The target was the protein annotated as "Related to MCBG protein (Microcin resistance protein)", from Propionibacterium freudenreichii.

Target sequence: MTAIQELLHPDGNALSDQTLSGSAPGVLITEADLQDCHFEAVNLEGATLKSSALEDCDFHECNLANAQLVGTVFTRCRFVDCKLVGADWSRAGLSLLPPVTITFERCILDYASLSRVNFSRARFIDCSMRDTDFTDANLSKATLGNCELTGARFHGRTCARPTCVARADTSSIPATTRPAA

Starting minibinder sequence: DEEIKKKVKKALKILKKRVKEAFKDGDIDEEEYAFILKKLDESEEDIDRLDEKALYSLELAYLTLVKALRKKGKKKAVKKVRRVYLYIRKKILN

Predicted starting complex, target first:
Amino acid sequence: MTAIQELLHPDGNALSDQTLSGSAPGVLITEADLQDCHFEAVNLEGATLKSSALEDCDFHECNLANAQLVGTVFTRCRFVDCKLVGADWSRAGLSLLPPVTITFERCILDYASLSRVNFSRARFIDCSMRDTDFTDANLSKATLGNCELTGARFHGRTCARPTCVARADTSSIPATTRPAA
Amino acid sequence: DEEIKKKVKKALKILKKRVKEAFKDGDIDEEEYAFILKKLDESEEDIDRLDEKALYSLELAYLTLVKALRKKGKKKAVKKVRRVYLYIRKKILN
């Protein structure tokens, strides 16, 4: 187990094959370089991850509520049972390579901003995304399975049903979100 | 906009130099070298649009290069390559 505070050291924040734990709410993490790391029950509520790269990382039971992801790029990362309420992904970068760009399973993304981000081929499974902002997001070939989308916004559209499920797009056409019926 | 394209093209040339150095040092083989350079050339051809299509080939090149450098334990080289990659990505997406 590696303490999450290790990421606060600019000269020592390049980690691989580590399991991170602990609590560091509201901190600023800058230019971190993480490969094959596992975040176990980490509290980063209100933290800012700036200009960092996370590759093949897993987050399990983590709290990233109201986190800011400024210029941070996620490649093949997976979030499971995480709190991402109000998290701001609008300035994050995601992998564009197949198969999936990012995976969220059983996460709470209520009130999060995912606007203007390319979530093509992303997977959202069993997630709560009430009032989540997907305005101008690319959701082509994304999977949204069994998600709560009430109040979520897609190009000026709002999903009106608690169990609205966006269809996966199997073509190269930019994602078209359907109005909530 | 024209200035952004110049900066991105200059950064791509820096990345190509890193690829050539990695090949010369034996950190990547001929197949990796040819593939990485091909993808960087494809990204450069798409740069006039400053759109996400240029990023697909760039990301393939970047990930292929850093995977090889990591296998050789070249952590400082990985960081240098990543900094250039993140710079280009930011300019294209911004």

All structures and binding effects described here were predicted by computation rather than measured.

The first design changed the binder's Leu63 to Arg, Val66 to Asp, Arg82 to Lys and Leu86 to Trp. Its predicted affinity was lower than that of the starting sequence, which remained the reference, the best design so far and the basis for the next. Originally, Arg82 had formed a salt bridge with target Asp33, Leu86 had rested on target Val73, Leu63 had grazed the surface, and Val66 had made no lasting contact. The variant could not be placed reliably on the target, and no single mutation could be blamed.

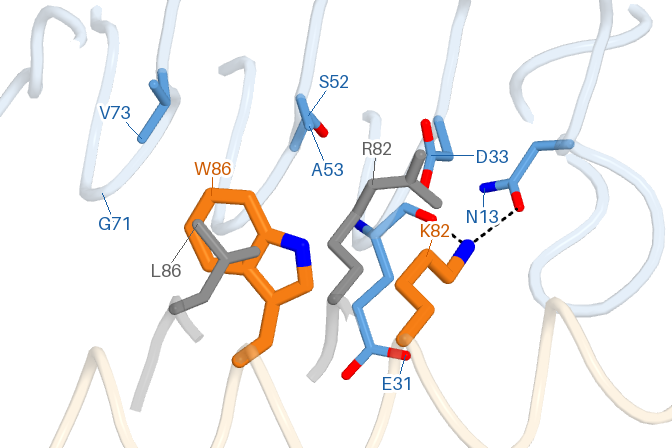
Binder Arg82 to Lys and Leu86 to Trp near target Asp33, Ala53 and Val73, with old side chains in gray, new ones in orange and target residues in blue. The close-ups each come from a single predicted structure, whose polar contacts are dashed; the discussion ignores those that don't recur across predictions.

As a result of mutating Arg89 to Tyr in the binder's fourth helix, predicted affinity increased. The arginine had lain against target Val73 and formed a hydrogen bond to the backbone of target Leu94. Tyrosine kept that bond while settling against Gly93 and Leu94 in a target loop. Glycine leaves the backbone exposed, and a flat, rigid ring probably covered it better than a flexible charged chain. This design became the reference.

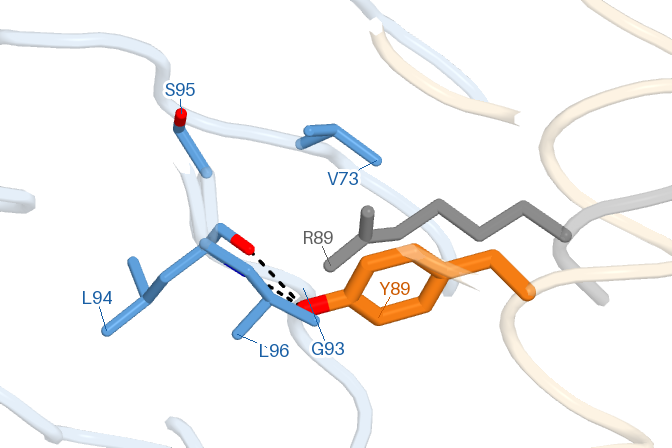
Binder Arg89 to Tyr, with target Val73 and the loop from Gly93 to Leu96.

In the Arg83 to Glu variant, predicted recognition of the target was poorer than in the reference. Arg83, on the binder's fourth helix, had formed a salt bridge with target Glu31, whereas glutamate found no stable partner. Losing that pairing of opposite charges was the likely cost, and arginine was retained.

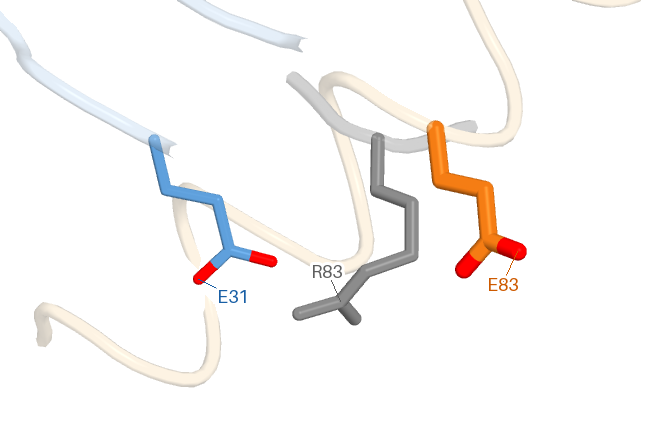
Binder Arg83 to Glu, with target Glu31.

The design changing Tyr89 to Lys had far lower predicted affinity than the reference. The binder's tyrosine had covered target Gly93 and Leu94 and bonded to the latter's backbone; with lysine, no dependable bound arrangement emerged. Restoring a positive charge here apparently could not substitute for the ring and its hydroxyl, so tyrosine stayed.

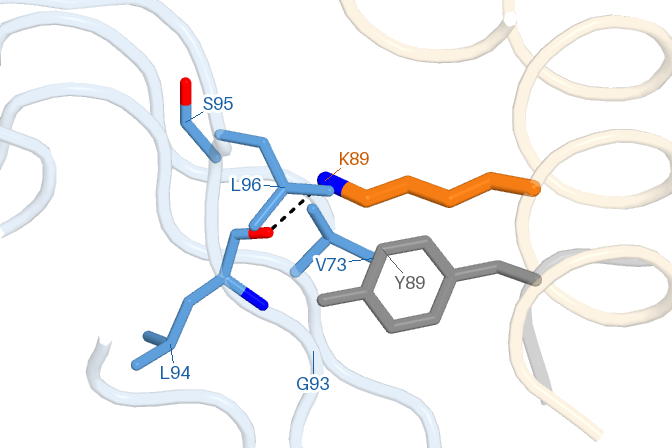
Binder Tyr89 to Lys, with target Val73, Gly93 and Leu94.

When Leu60 was mutated to Met in the binder's third helix, predicted affinity held about level. Both side chains lay against target Leu97, suggesting that this hydrophobic contact accepted either a branched or an unbranched chain of similar size. The reference kept its leucine.

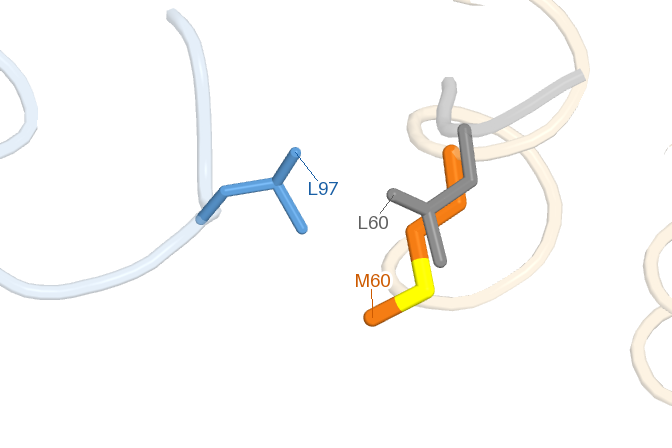
Binder Leu60 to Met, with target Leu97.

In the Arg82 to Thr variant, modelled recognition improved over the reference. From the binder's fourth helix, arginine had lain against target Asp33 and Ala53, forming a salt bridge with the former and a hydrogen bond to the backbone of target Glu31. Threonine only brushed Asp33 and Ala53, but binder Tyr89 gained contact with target Val73. The shorter side chain may have let the helix seat better, outweighing polar bonds whose value is often offset by the cost of shedding water. Thr82 joined Tyr89 in the new reference.

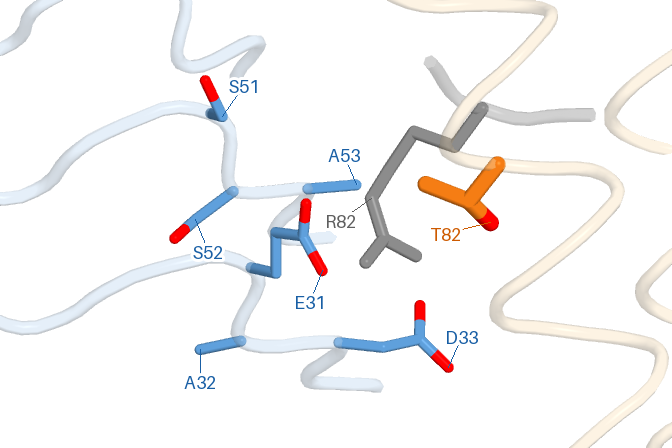
Binder Arg82 to Thr, with target Glu31, Asp33 and Ala53.

A design combining Leu63 to Asp, Arg70 to Lys, Arg83 to Leu and Tyr89 to Ala had far lower computed affinity and was set aside. In the reference, binder Arg70 had paired with target Asp33 and Glu55, and binder Arg83 with target Glu31. Tyr89 had engaged target Val73, Gly93 and Leu94, while Leu63 had made only glancing contacts. The variant had no well-defined position on the target, and the effects of its mutations could not be separated.

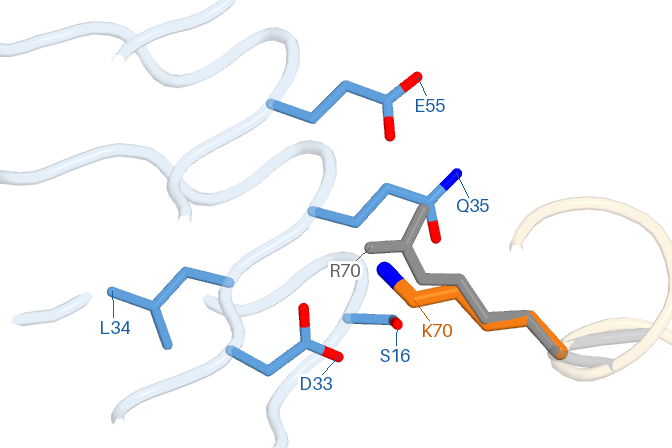
Binder Arg70 to Lys near target Asp33, Gln35 and Glu55, with the variant superimposed on the earlier design's pose.

As a result of mutating Tyr89 to Leu, expected affinity decreased sharply. No reliable complex was obtained to compare with the tyrosine's contacts at target Val73, Gly93 and Leu94. Leucine is hydrophobic but offers neither a flat ring nor a side-chain hydrogen bond. Taken with the arginine and lysine results, this suggested that the site favored tyrosine's combination of shape and polarity, and Tyr89 was kept.

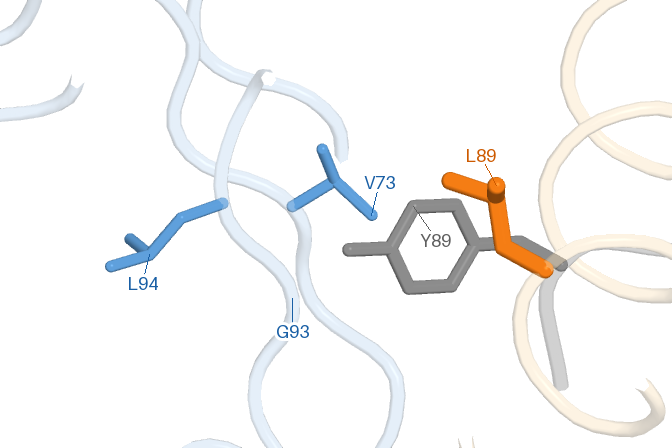
Binder Tyr89 to Leu, with target Val73, Gly93 and Leu94.

In the Leu63 to Asp variant, predicted recognition was poorer than in the reference. The leucine, on the binder's third helix, had lightly touched target Glu55, Thr75, Arg76 and Leu97. Aspartate lay against Leu97 but brought its negative charge close to Glu55. Repulsion between the carboxylates plausibly contributed to the loss, and the mutation was dropped.

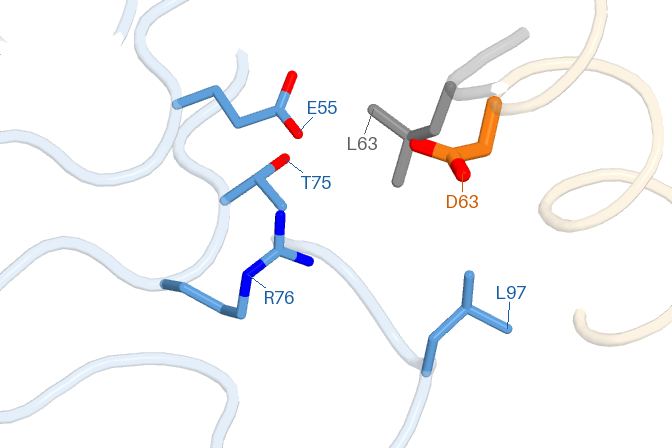
Binder Leu63 to Asp, with target Glu55, Thr75, Arg76 and Leu97.

The design changing Leu63 to Ile had lower predicted affinity than the reference. Of the leucine's light contacts, isoleucine kept those with target Glu55 and Leu97 but not Thr75 and Arg76; elsewhere, binder Glu52 gained contact with target Leu96. Since no charge was introduced, side-chain shape or isoleucine's weaker preference for helices may also have mattered here, although such faint contacts did not settle the cause. Leucine remained.

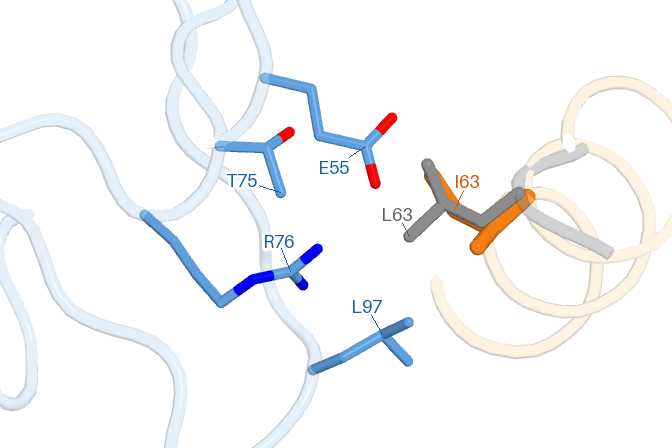
Binder Leu63 to Ile, with target Glu55, Thr75, Arg76 and Leu97.

As a result of mutating Lys7 to Glu, Glu59 to Asp, Val66 to Ala and Lys75 to Pro together, predicted affinity increased greatly. On the binder's third helix, Asp59 preserved the glutamate's hydrogen bond to target Ser95 and its contact with target Leu97, but gave up the bond to the backbone of target Leu96. Binder positions 7 and 66 had no persistent target contact before or after, and Pro75 lost the lysine's faint touch on target Ala14.

Elsewhere, binder Arg70 gained a hydrogen bond to target Gln35, binder Leu55 left target Leu96, and binder Lys79 lost hydrogen bonds to target Asn13 and the backbone of target Pro10. These exchanges did not readily explain so large a gain, and no mutation could be credited alone. All four were carried into the new reference.

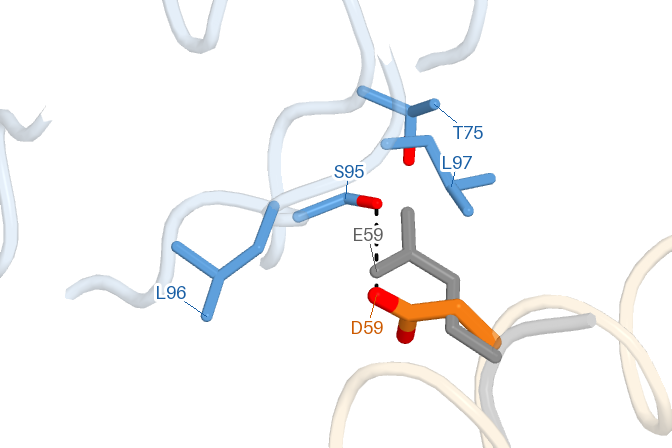
Binder Glu59 to Asp, with target Thr75, Ser95, Leu96 and Leu97.

In the variant combining Glu52 to Tyr, Tyr56 to Leu, Asp59 to Ile and Tyr85 to Trp, modelled recognition was far poorer than in the reference. Binder Glu52 and Asp59 had formed hydrogen bonds to target Asn118 and Ser95, respectively. Tyr56 had covered target Leu97 and Pro98, and Tyr85 had skimmed target Val73 and Thr75. An isoleucine side chain cannot bond to Ser95, but without a trustworthy model of the complex this was only one possible cause. None of the mutations was kept.

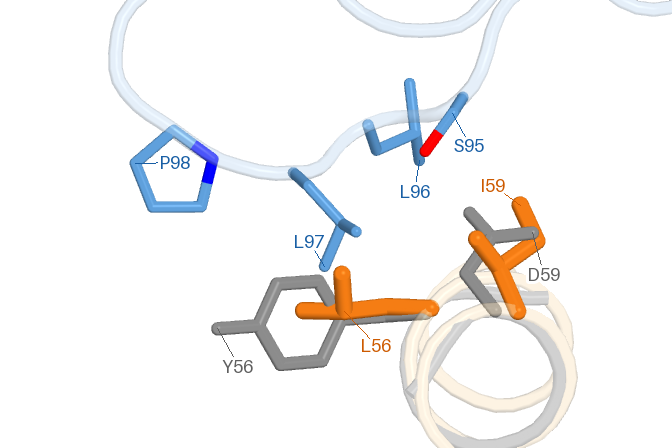
Binder Asp59 to Ile and Tyr56 to Leu beside the target loop from Ser95 to Pro98, with the variant superimposed on the earlier design's pose.

The design carrying Leu50 to Val, Glu52 to Tyr, Asp59 to Glu and Arg70 to Met had far lower predicted affinity, leaving the reference unchanged. Leu50, in a binder loop, had made no sustained target contact, but Glu52 had bonded to target Asn118, Asp59 to target Ser95, and Arg70 to target Asp33 and Gln35. Methionine lacks arginine's charge and hydrogen-bond donors, which may have mattered, though the variant's placement was uncertain and no mutation was isolated.

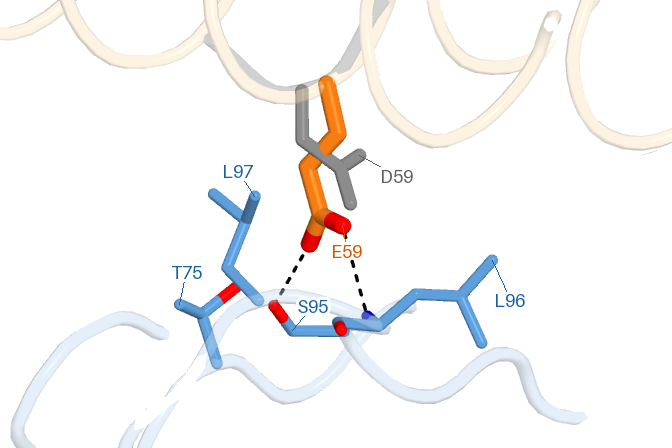
Binder Asp59 to Glu, with target Thr75, Ser95, Leu96 and Leu97.

When Leu63 to Asp was introduced into the current reference, computed affinity decreased. Here the leucine had rested against target Glu55, and aspartate again put a like charge beside it while contacting target Leu97. Binder Asp59 gained a bond to the backbone of target Leu96, and binder Lys67 paired with Glu55. However, Lys67 also approached the positive target Arg76, and binder Tyr56 lost contact with target Pro98. The added bonds apparently did not offset these costs, and leucine stayed.

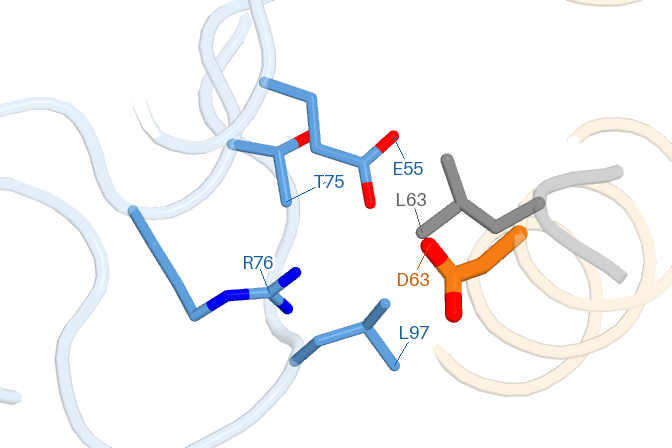
Binder Leu63 to Asp, among target Glu55, Thr75, Arg76 and Leu97.

In the Val78 to Ser variant, predicted recognition was poorer than in the reference. Valine, on the binder's fourth helix, had only grazed target Asp33, whereas serine formed a hydrogen bond to it. Binder Tyr62 also gained a bond to target Glu55, and binder Lys79 regained those to target Pro10 and Asn13. The contacts did not explain the decline; serine may have supported the helix less well. Valine was retained.

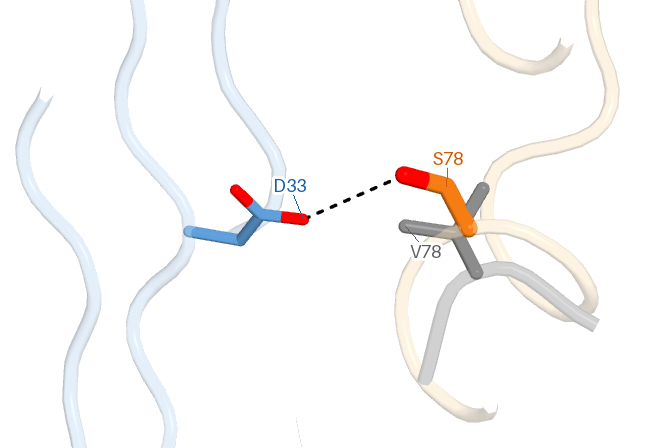
Binder Val78 to Ser, with target Asp33.

The design changing Lys79 to Arg had far lower expected affinity than the reference. Lysine, on the binder's fourth helix, had scarcely reached target Pro10 and Glu31. Arginine formed a salt bridge with Glu31, lay against target Asp11 and bonded to its backbone. These seemingly favorable contacts left the large loss unexplained, and the mutation was not adopted.

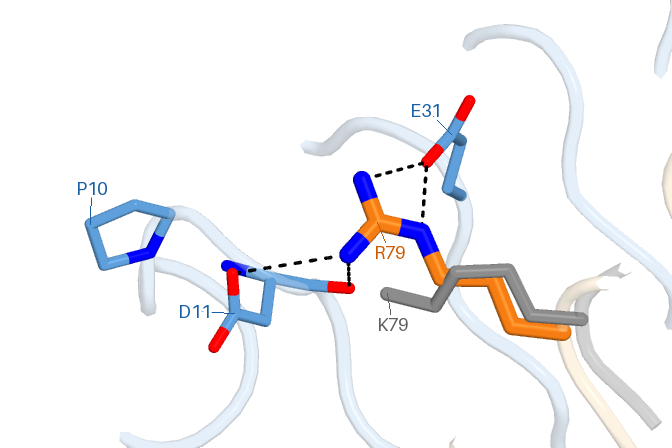
Binder Lys79 to Arg, with target Pro10, Asp11 and Glu31.

As a result of mutating Asp1 to Val at the binder's amino terminus, predicted affinity decreased. Neither residue made lasting contact with the target, so the interface offered no explanation. Aspartate was kept.

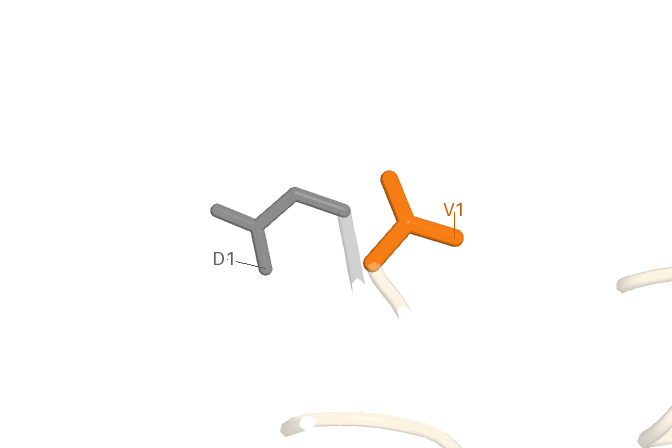
Binder Asp1 to Val, with no target residue near enough to be drawn.

The best design overall therefore carried Lys7 to Glu, Glu59 to Asp, Val66 to Ala, Lys75 to Pro, Arg82 to Thr and Arg89 to Tyr. It was predicted to bind far better than the starting design, and its interface was modelled with confidence.

Final sequence: DEEIKKEVKKALKILKKRVKEAFKDGDIDEEEYAFILKKLDESEEDIDRLDEKALYSLDLAYLTLAKALRKKGKPKAVKKVTRVYLYIYKKILN

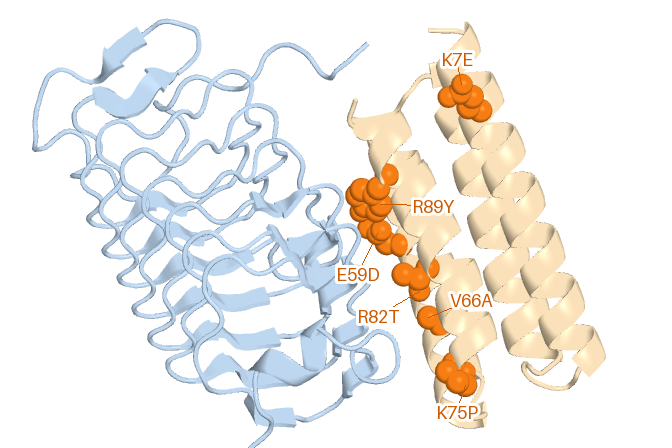
The whole final complex, with the target in pale blue, the binder in pale orange and side chains that differ from the start as orange spheres.

The predictions favored a binder that met the target's nonpolar patches with hydrophobic or aromatic side chains and its acidic residues with selected arginines. On the binder's third helix, Tyr56 and Leu60 covered target Leu97, with Tyr56 extending to target Pro98 and methionine tolerated at position 60. The acidic Glu52 and Asp59 formed hydrogen bonds to target Asn118 and Ser95, Leu63 rested against target Glu55, and Arg70 engaged target Asp33 and Gln35. On the fourth helix, Arg83 paired with target Glu31, and Leu86 lay on target Ser51, Ser52 and Val73. Tyr89 also lay on Val73, having bonded to the target's Leu94 backbone in earlier references. Binder positions 52, 56, 59, 70 and 86 were changed only in combinations, so their individual requirements remained less certain.

The clearest predicted preferences in the binder were tyrosine at 89, the short threonine over arginine at 82, a positive arginine at 83 and leucine at 63. The predictions argued against lysine or leucine at 89, isoleucine at 63, and acidic side chains facing target Glu31 or Glu55. They also disfavored serine at 78 and arginine at 79, where additional polar bonds came with weaker predicted binding.